Biochemist: The target is a prophage damage-inducible protein, or possibly one domain of it, and the binder is a nanobody.

Target sequence: MKVELTIDRTKKLPDGAVPALEKELLKRLNNQYENCSLIIRRAGSDGLSVFGGDKDDKKQIEKDPSGNLGKR

Starting nanobody: QVQLQESGGGLVQPGGSLRLSCAASGSTSGIVIEGWYRQAPGKQRELVAAIIGDDNTGYADSVKGRFTISRDNAKNTVYLQMNSLKPEDTAVYYCTAWDIFTLRDYWGQGTQVTVSS

The two are predicted to dock like this:
Amino acid sequence: MKVELTIDRTKKLPDGAVPALEKELLKRLNNQYENCSLIIRRAGSDGLSVFGGDKDDKKQIEKDPSGNLGKR
Amino acid sequence: QVQLQESGGGLVQPGGSLRLSCAASGSTSGIVIEGWYRQAPGKQRELVAAIIGDDNTGYADSVKGRFTISRDNAKNTVYLQMNSLKPEDTAVYYCTAWDIFTLRDYWGQGTQVTVSS
């Protein structure tokens, strides 16, 4: 399963934000799904896309992918 | 939906301290970036501090060394410790949270901080 997060270039973020977010999001995804990869990049708009995995996993992530993500 | 409630604002003398709190409730599982903005009368809203994960924080130059952002995950609460306050820190302070599932920024209603002699 592959997750891509794009973050609008105009959003103000602290230095090192992308690595920090990658670490945090991979931790949360791996608590619920196997074989997850994550790509985070700055782009022209915010976006979340899910590729691969089974159909139920993709739908769950796109709507409310985990009650188990409640840990921050 | 995410609801954010600020507290801890008030009137303080220059050099004083305040701690702002922001309690998050609702569907908080998608929140990945939290922060504080402020808006003084006649000025644009500006980012004051942000936190990502456990240890990535950033501050506006005007508050570095005086303000500290932190989070208590057990309470779903973000704090802004404000020390050595100056009159130019006078503003309405808003907490914010960015949710990756809705791609929305959520905002509290704001809390007034007034630094005056």
């Amino acid at each position: 399963m592959k997750v891509e997060l794009t973050i609008d270039r105009t959003k103000k973020l602290p230095d090192g934000a992308v690595p920090a977010l990658e670490k945090e999001l991979l931790k949360r995804l791996n608590n619920q799904y196997e074989n997850c990869s994550l790509i985070i990049r700055r782009a022209g708009s915010d976006g979340l896309s899910v590729f691969g995995g089974d159909k139920d996993d993709k739908k769950q992530i796109e709507k409310d992918p985990s009650g188990n993500l409640g840990k921050r | 939906q995410v609801q954010l409630q600020e507290s801890g604002g008030g009137l303080v003398q220059p050099g004083g301290s305040l701690r702002l709190s922001c309690a998050a409730s609702g569907s908080t599982s998608g929140i990945v970036i939290e922060g504080w903005y402020r808006q003084a009368p006649g000025k644009q809203r500006e980012l004051v501090a942000a936190i990502i994960g456990d240890d990535n924080t950033g501050y506006a130059d005007s508050v570095k060394g005086r303000f500290t952002i932190s989070r208590d995950n057990a309470k779903n609460t973000v704090y802004l410790q404000m020390n050595s306050l100056k009159p130019e820190d006078t503003a309405v302070y808003y907490c914010t949270a960015w949710d990756i599932f809705t791609l929305r920024d959520y905002w509290g209603q704001g809390t007034q901080v007034t630094v005056s002699s």

Where is the site?

Structural biologist: It spans the target's helical face around L21, L25 and R28, strand residues including L5 and L48, and loops around P14 and P65. Numbering runs sequentially along each chain, without an antibody scheme. All structures and binding effects here are computed, and none has been checked by experiment.

Biochemist: Each step modifies the best design so far. What does I100L do in the binder's CDR3?

Structural biologist: It is predicted to be deleterious. Leucine meets the target's L5 and L25 just as isoleucine does, so the local contacts don't explain the result. Elsewhere, binder I52 loses target P14.

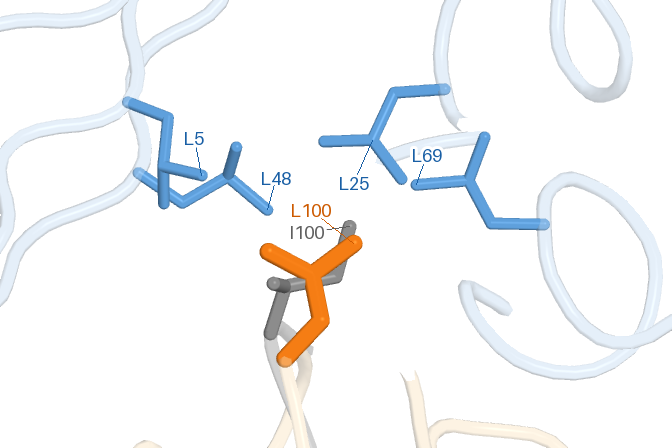
I100L near target L5 and L25, with the old side chain gray, the new one orange and target residues blue. These views use one predicted model apiece and draw its polar contacts as dashes; the text goes by what most predictions agree on, which may be fewer bonds.

Biochemist: And F101R, next door?

Structural biologist: That is predicted to be neutral. Phenylalanine lies against target L48, P65 and L69, whereas arginine forms a salt bridge with target D64. The charge pair may offset the lost hydrophobic contact. F101 stays.

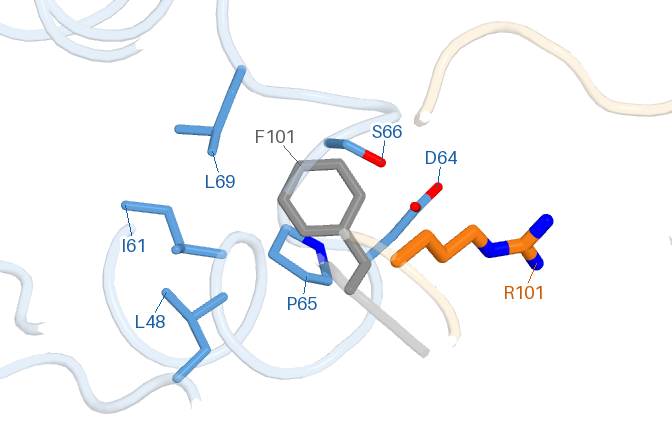
F101R with target L48, D64, P65 and L69.

Biochemist: What about G58F in CDR2?

Structural biologist: The change is predicted to be beneficial, and it is kept. Glycine only grazes target P14, while the ring covers P14, G16 and A17. Small residues and proline offer a surface that a flat ring can probably lie against well.

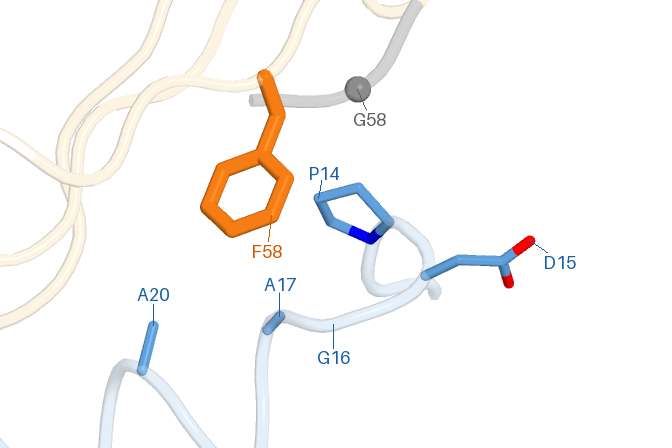
G58F beside target P14, G16 and A17.

Biochemist: How does D54N/F101I/D105G fare?

Structural biologist: It is predicted to be strongly damaging. Binder D54 in CDR2 and D105 in CDR3 lose their salt bridges to target K27 and K11, while residue 101 moves from target L48 to P65, S66 and L69. The lost charge pairs are plausible causes, but the changes come together, so none can be singled out.

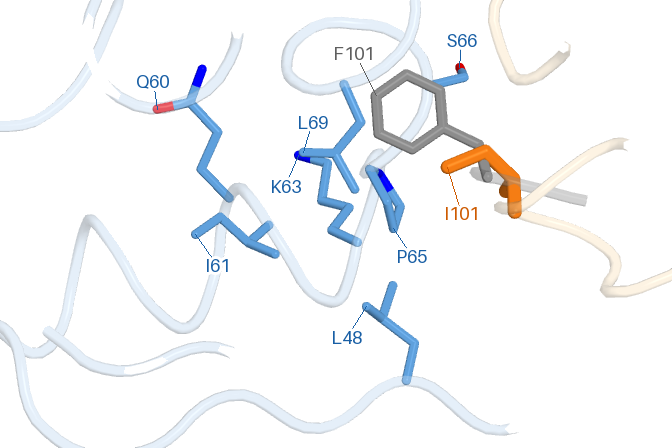
F101I among target L48, P65, S66 and L69.

Biochemist: And F101L alone?

Structural biologist: This is predicted to be advantageous and joins F58 in the best design so far. With F58 present, the ring at 101 rests only on target L48; leucine instead reaches P65, S66 and L69. It may fit that loop better, and binder S29, I31 and N73 also gain contacts with the target's tail.

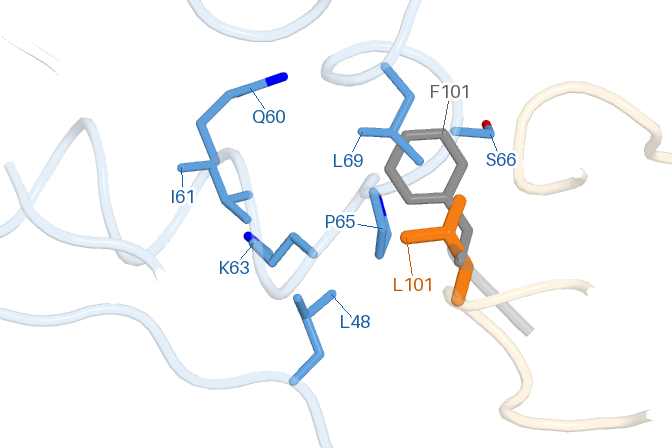
F101L with target L48, P65, S66 and L69.

Biochemist: What happens with F58I?

Structural biologist: It is predicted to be strongly deleterious. Isoleucine still touches target P14, G16 and A17, but a branched chain may cover them less well than a ring. Binder S29 also loses its backbone hydrogen bond to target R28.

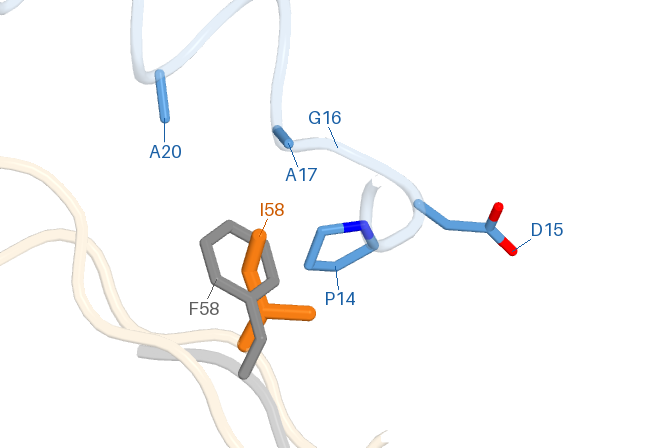
F58I beside target P14, G16 and A17.

Biochemist: And F58L/L101R/L103F?

Structural biologist: Together they are predicted to be highly damaging. L58 keeps the ring's partners, and F103 in CDR3 adds target L5 to D46 and G47. However, R101 gives up the contacts with target P65 and L69 and only brushes D64 and S66. Binder S29 and I31 also lose their backbone bonds to target R28. The blame can't be divided.

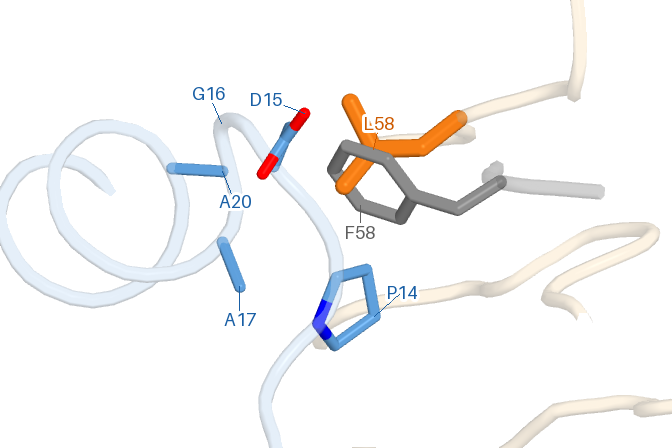
F58L near target P14, G16 and A17.

Biochemist: What does D105Y do?

Structural biologist: It is predicted to be strongly deleterious. Aspartate pairs with target K11, while tyrosine finds no lasting partner. This single change suggests that the negative charge matters here.

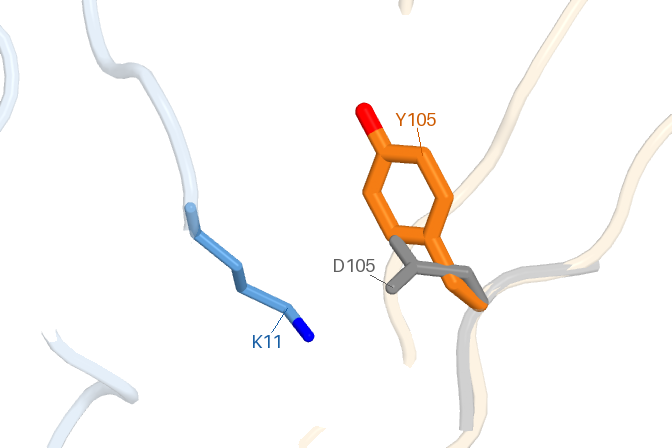
D105Y next to target K11.

Biochemist: How about I31F in CDR1, combined as I31F/G53L/D54S?

Structural biologist: The combination is predicted to be very damaging, and the nanobody shifts on the target. Binder residue 31 loses target R28 and R72, and residue 54 loses its salt bridge to K27. Where glycine only skims target E24, L53 presses against L21, E24, L25 and R28. That bulk may displace the binder, whose E34 also loses its salt bridge to target R72.

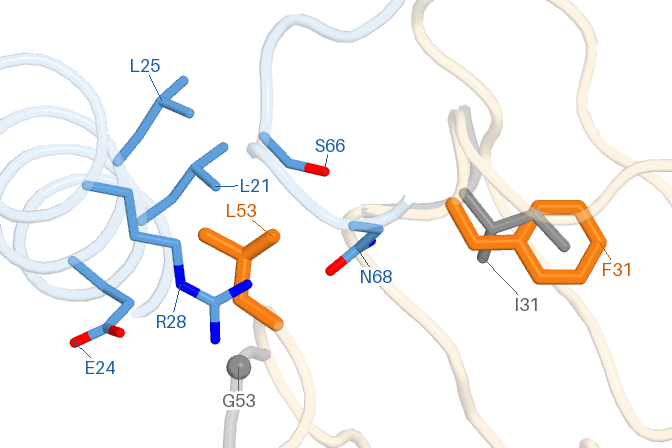
G53L and I31F near target L21, E24, L25 and R28, with the old binder laid onto the new pose.

Biochemist: What comes of A50Q/I52V/I100W?

Structural biologist: This set is predicted to be beneficial, and all three changes are carried forward. In CDR2, Q50 hydrogen-bonds to the backbone of target K12, where alanine has no stable contact, and V52 keeps A20 and L21 but releases A17. Residue 100 goes from target L5, L25 and L69 to L25, L29 and L48. A large ring plausibly suits that leucine cluster, though this step alone can't assign credit.

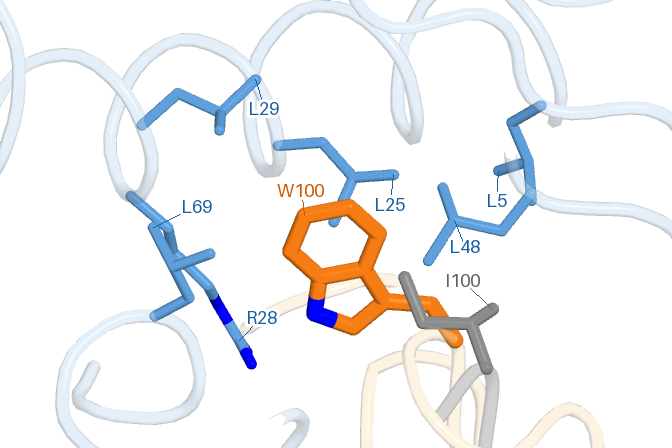
I100W among target L5, L25, L29, L48 and L69.

Biochemist: And T102I in CDR3?

Structural biologist: It is predicted to be tolerated, without a gain, so T102 stays. Threonine hardly reaches target P65, and isoleucine makes no persistent contact.

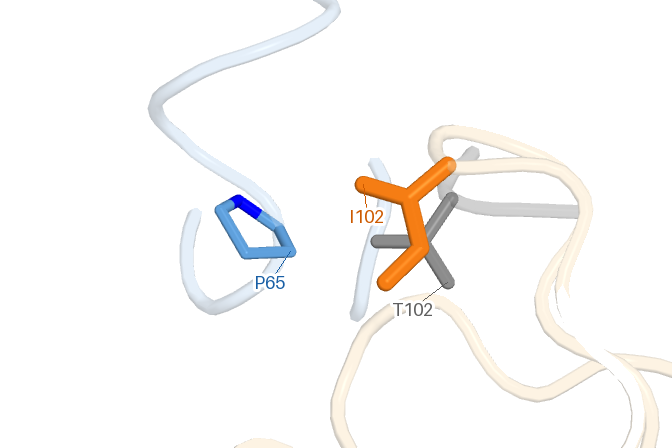
T102I near target P65.

Biochemist: What if W100I restores the earlier residue?

Structural biologist: The reversal is predicted to be strongly damaging. Isoleucine keeps target L25 and regains L5, but gives up L29 and L48, and binder V32 loses target E24 and L25. This isolates tryptophan as important in this design, probably because it fills the hydrophobic patch more completely. The separate worth of Q50 and V52 remains unknown.

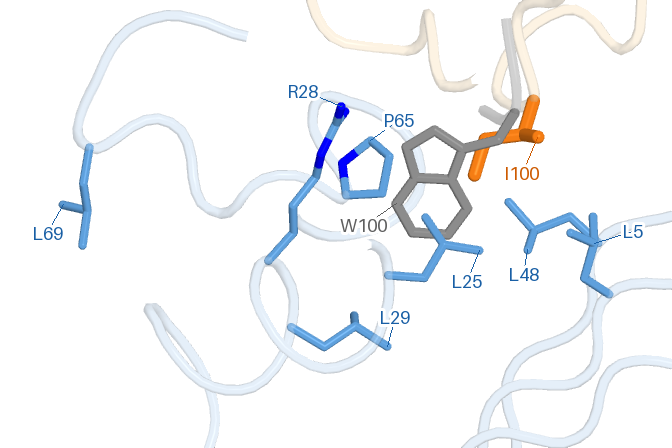
W100I with target L5, L25, L29 and L48.

Biochemist: What about I31L?

Structural biologist: That is predicted to be neutral and isn't kept. Both residues hydrogen-bond to target R28 and R72 through their backbone, which the swap leaves intact.

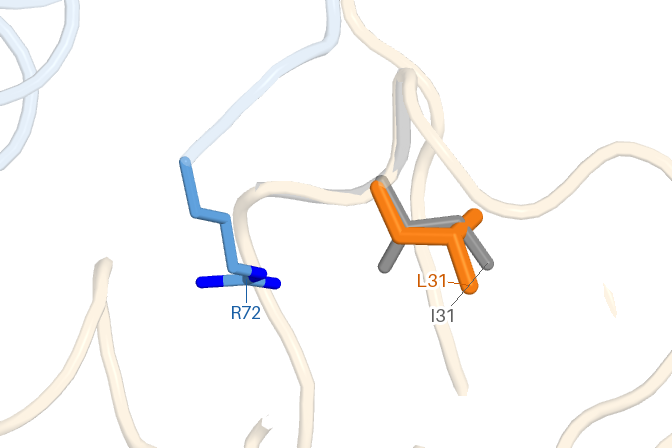
I31L beside target R72.

Biochemist: And V32L/G53L/L101I?

Structural biologist: The trio is predicted to be deleterious. In CDR1, L32 keeps target L21 and L25 but loses E24 and R28. L53 exchanges glycine's backbone bond to target R72 for contacts with A20, L21 and E24, while I101 retains P65 and L69. Crowding against the helix is possible, but no change is isolated.

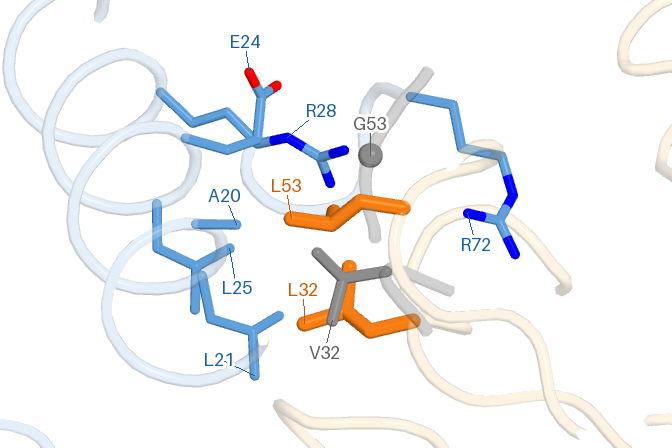
V32L and G53L along target A20, L21, E24, L25 and R28.

Biochemist: How does S29N fare in CDR1?

Structural biologist: It is predicted to be tolerated, with no advantage, so serine remains. Asparagine loses the hydrogen bond to the backbone of target S66, but keeps its own backbone bond to R28 and the contact with G70.

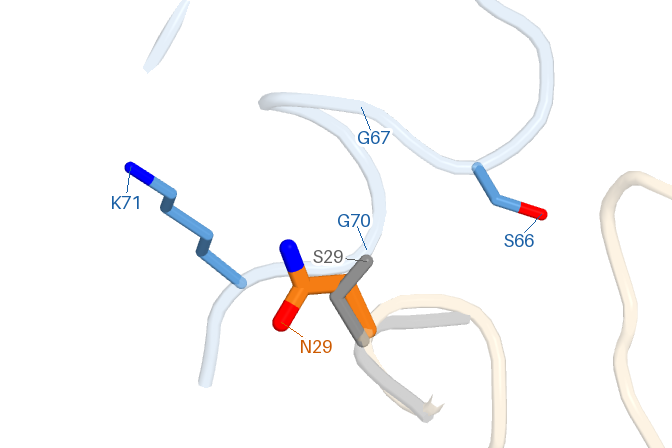
S29N near target S66 and G70.

Biochemist: And T102S?

Structural biologist: This is predicted to be neutral and is set aside. Serine loses only a marginal contact with target P65, so the position seems to contribute little.

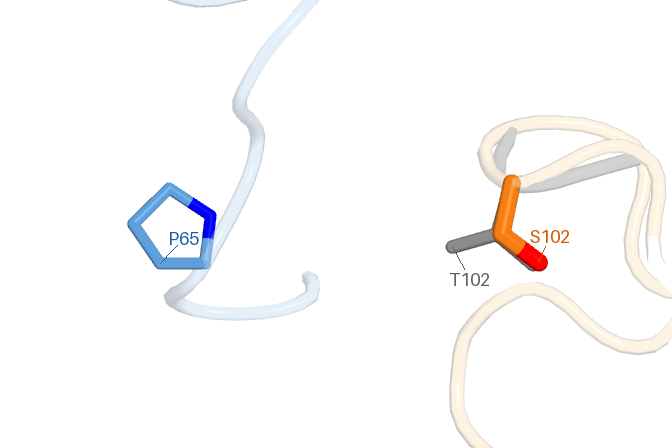
T102S near target P65.

Biochemist: What does G30A do in CDR1?

Structural biologist: The added methyl is predicted to be neutral, and G30 stays. Either residue only skirts target R28 and G70, although binder W100 loses target L48 in this model.

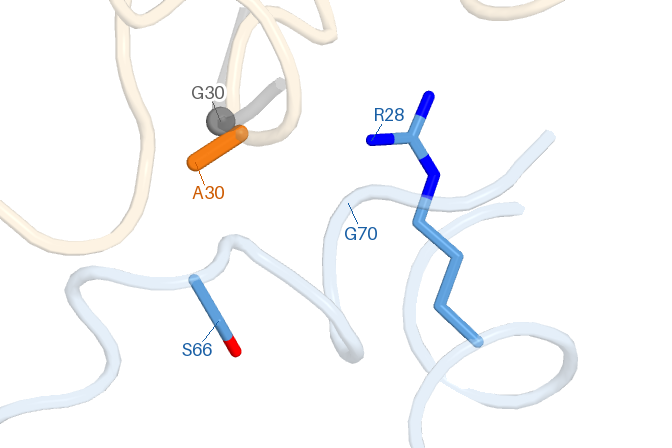
G30A beside target R28 and G70.

Biochemist: What about F58H?

Structural biologist: It is predicted to be strongly deleterious. Histidine keeps target P14 and G16 but loses A17. Taken with the isoleucine result, this suggests the surface needs a ring that is both broad and nonpolar.

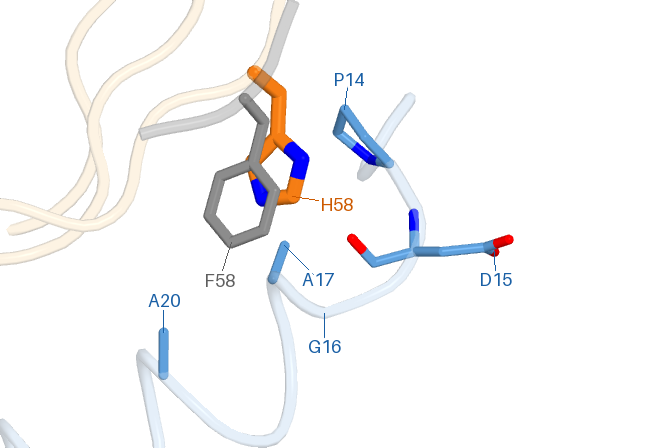
F58H with target P14, G16 and A17.

Biochemist: And S29D?

Structural biologist: It is predicted to be tolerated, again without improvement, and isn't adopted. Like asparagine, aspartate keeps target R28 and G70 and drops the bond to S66, which therefore looks dispensable.

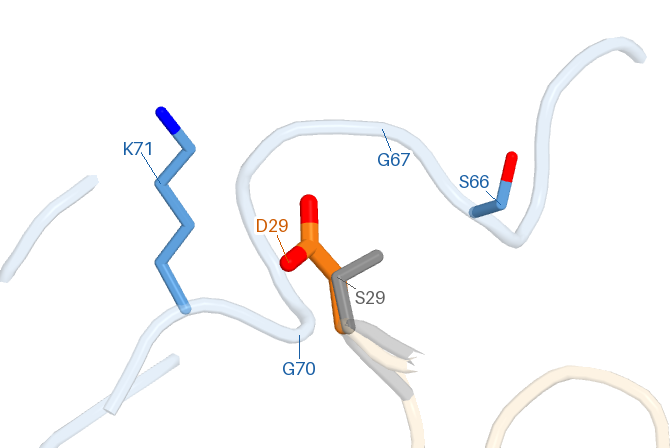
S29D near target S66 and G70.

Biochemist: Which design is best overall?

Structural biologist: The one carrying A50Q/I52V/G58F/I100W/F101L. It is predicted to be far better than the start, and its interface is modelled with confidence.

Final nanobody: QVQLQESGGGLVQPGGSLRLSCAASGSTSGIVIEGWYRQAPGKQRELVAQIVGDDNTFYADSVKGRFTISRDNAKNTVYLQMNSLKPEDTAVYYCTAWDWLTLRDYWGQGTQVTVSS

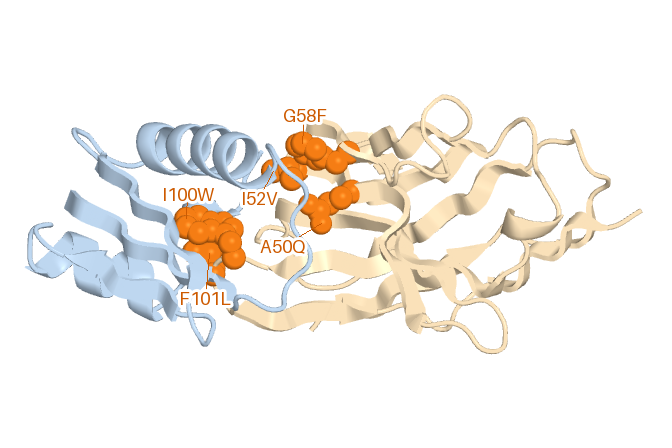
The final complex, with the target pale blue, the binder pale orange and side chains that differ from the start as orange spheres.

Biochemist: So what does this target want from a binder?

Structural biologist: The predictions favor phenylalanine at binder position 58 over target P14, G16 and A17, and tryptophan at 100 against L25, L29 and L48. They also favor leucine at 101 beside target P65 and L69, and aspartate at 105 pairing with K11. Around these, binder V32 and V52 lie along the helix, W98 meets target L5, I7 and K11, and the CDR1 backbone bonds to R28. Positions 29, 30, 31 and 102 accept the modest swaps tried.

The models argue against isoleucine or histidine at 58, smaller aliphatic residues at 100, and losing the charge at 105. Bulk at 53 and removal of the acid at 54 also look unfavorable, though the evidence there comes only from combined changes.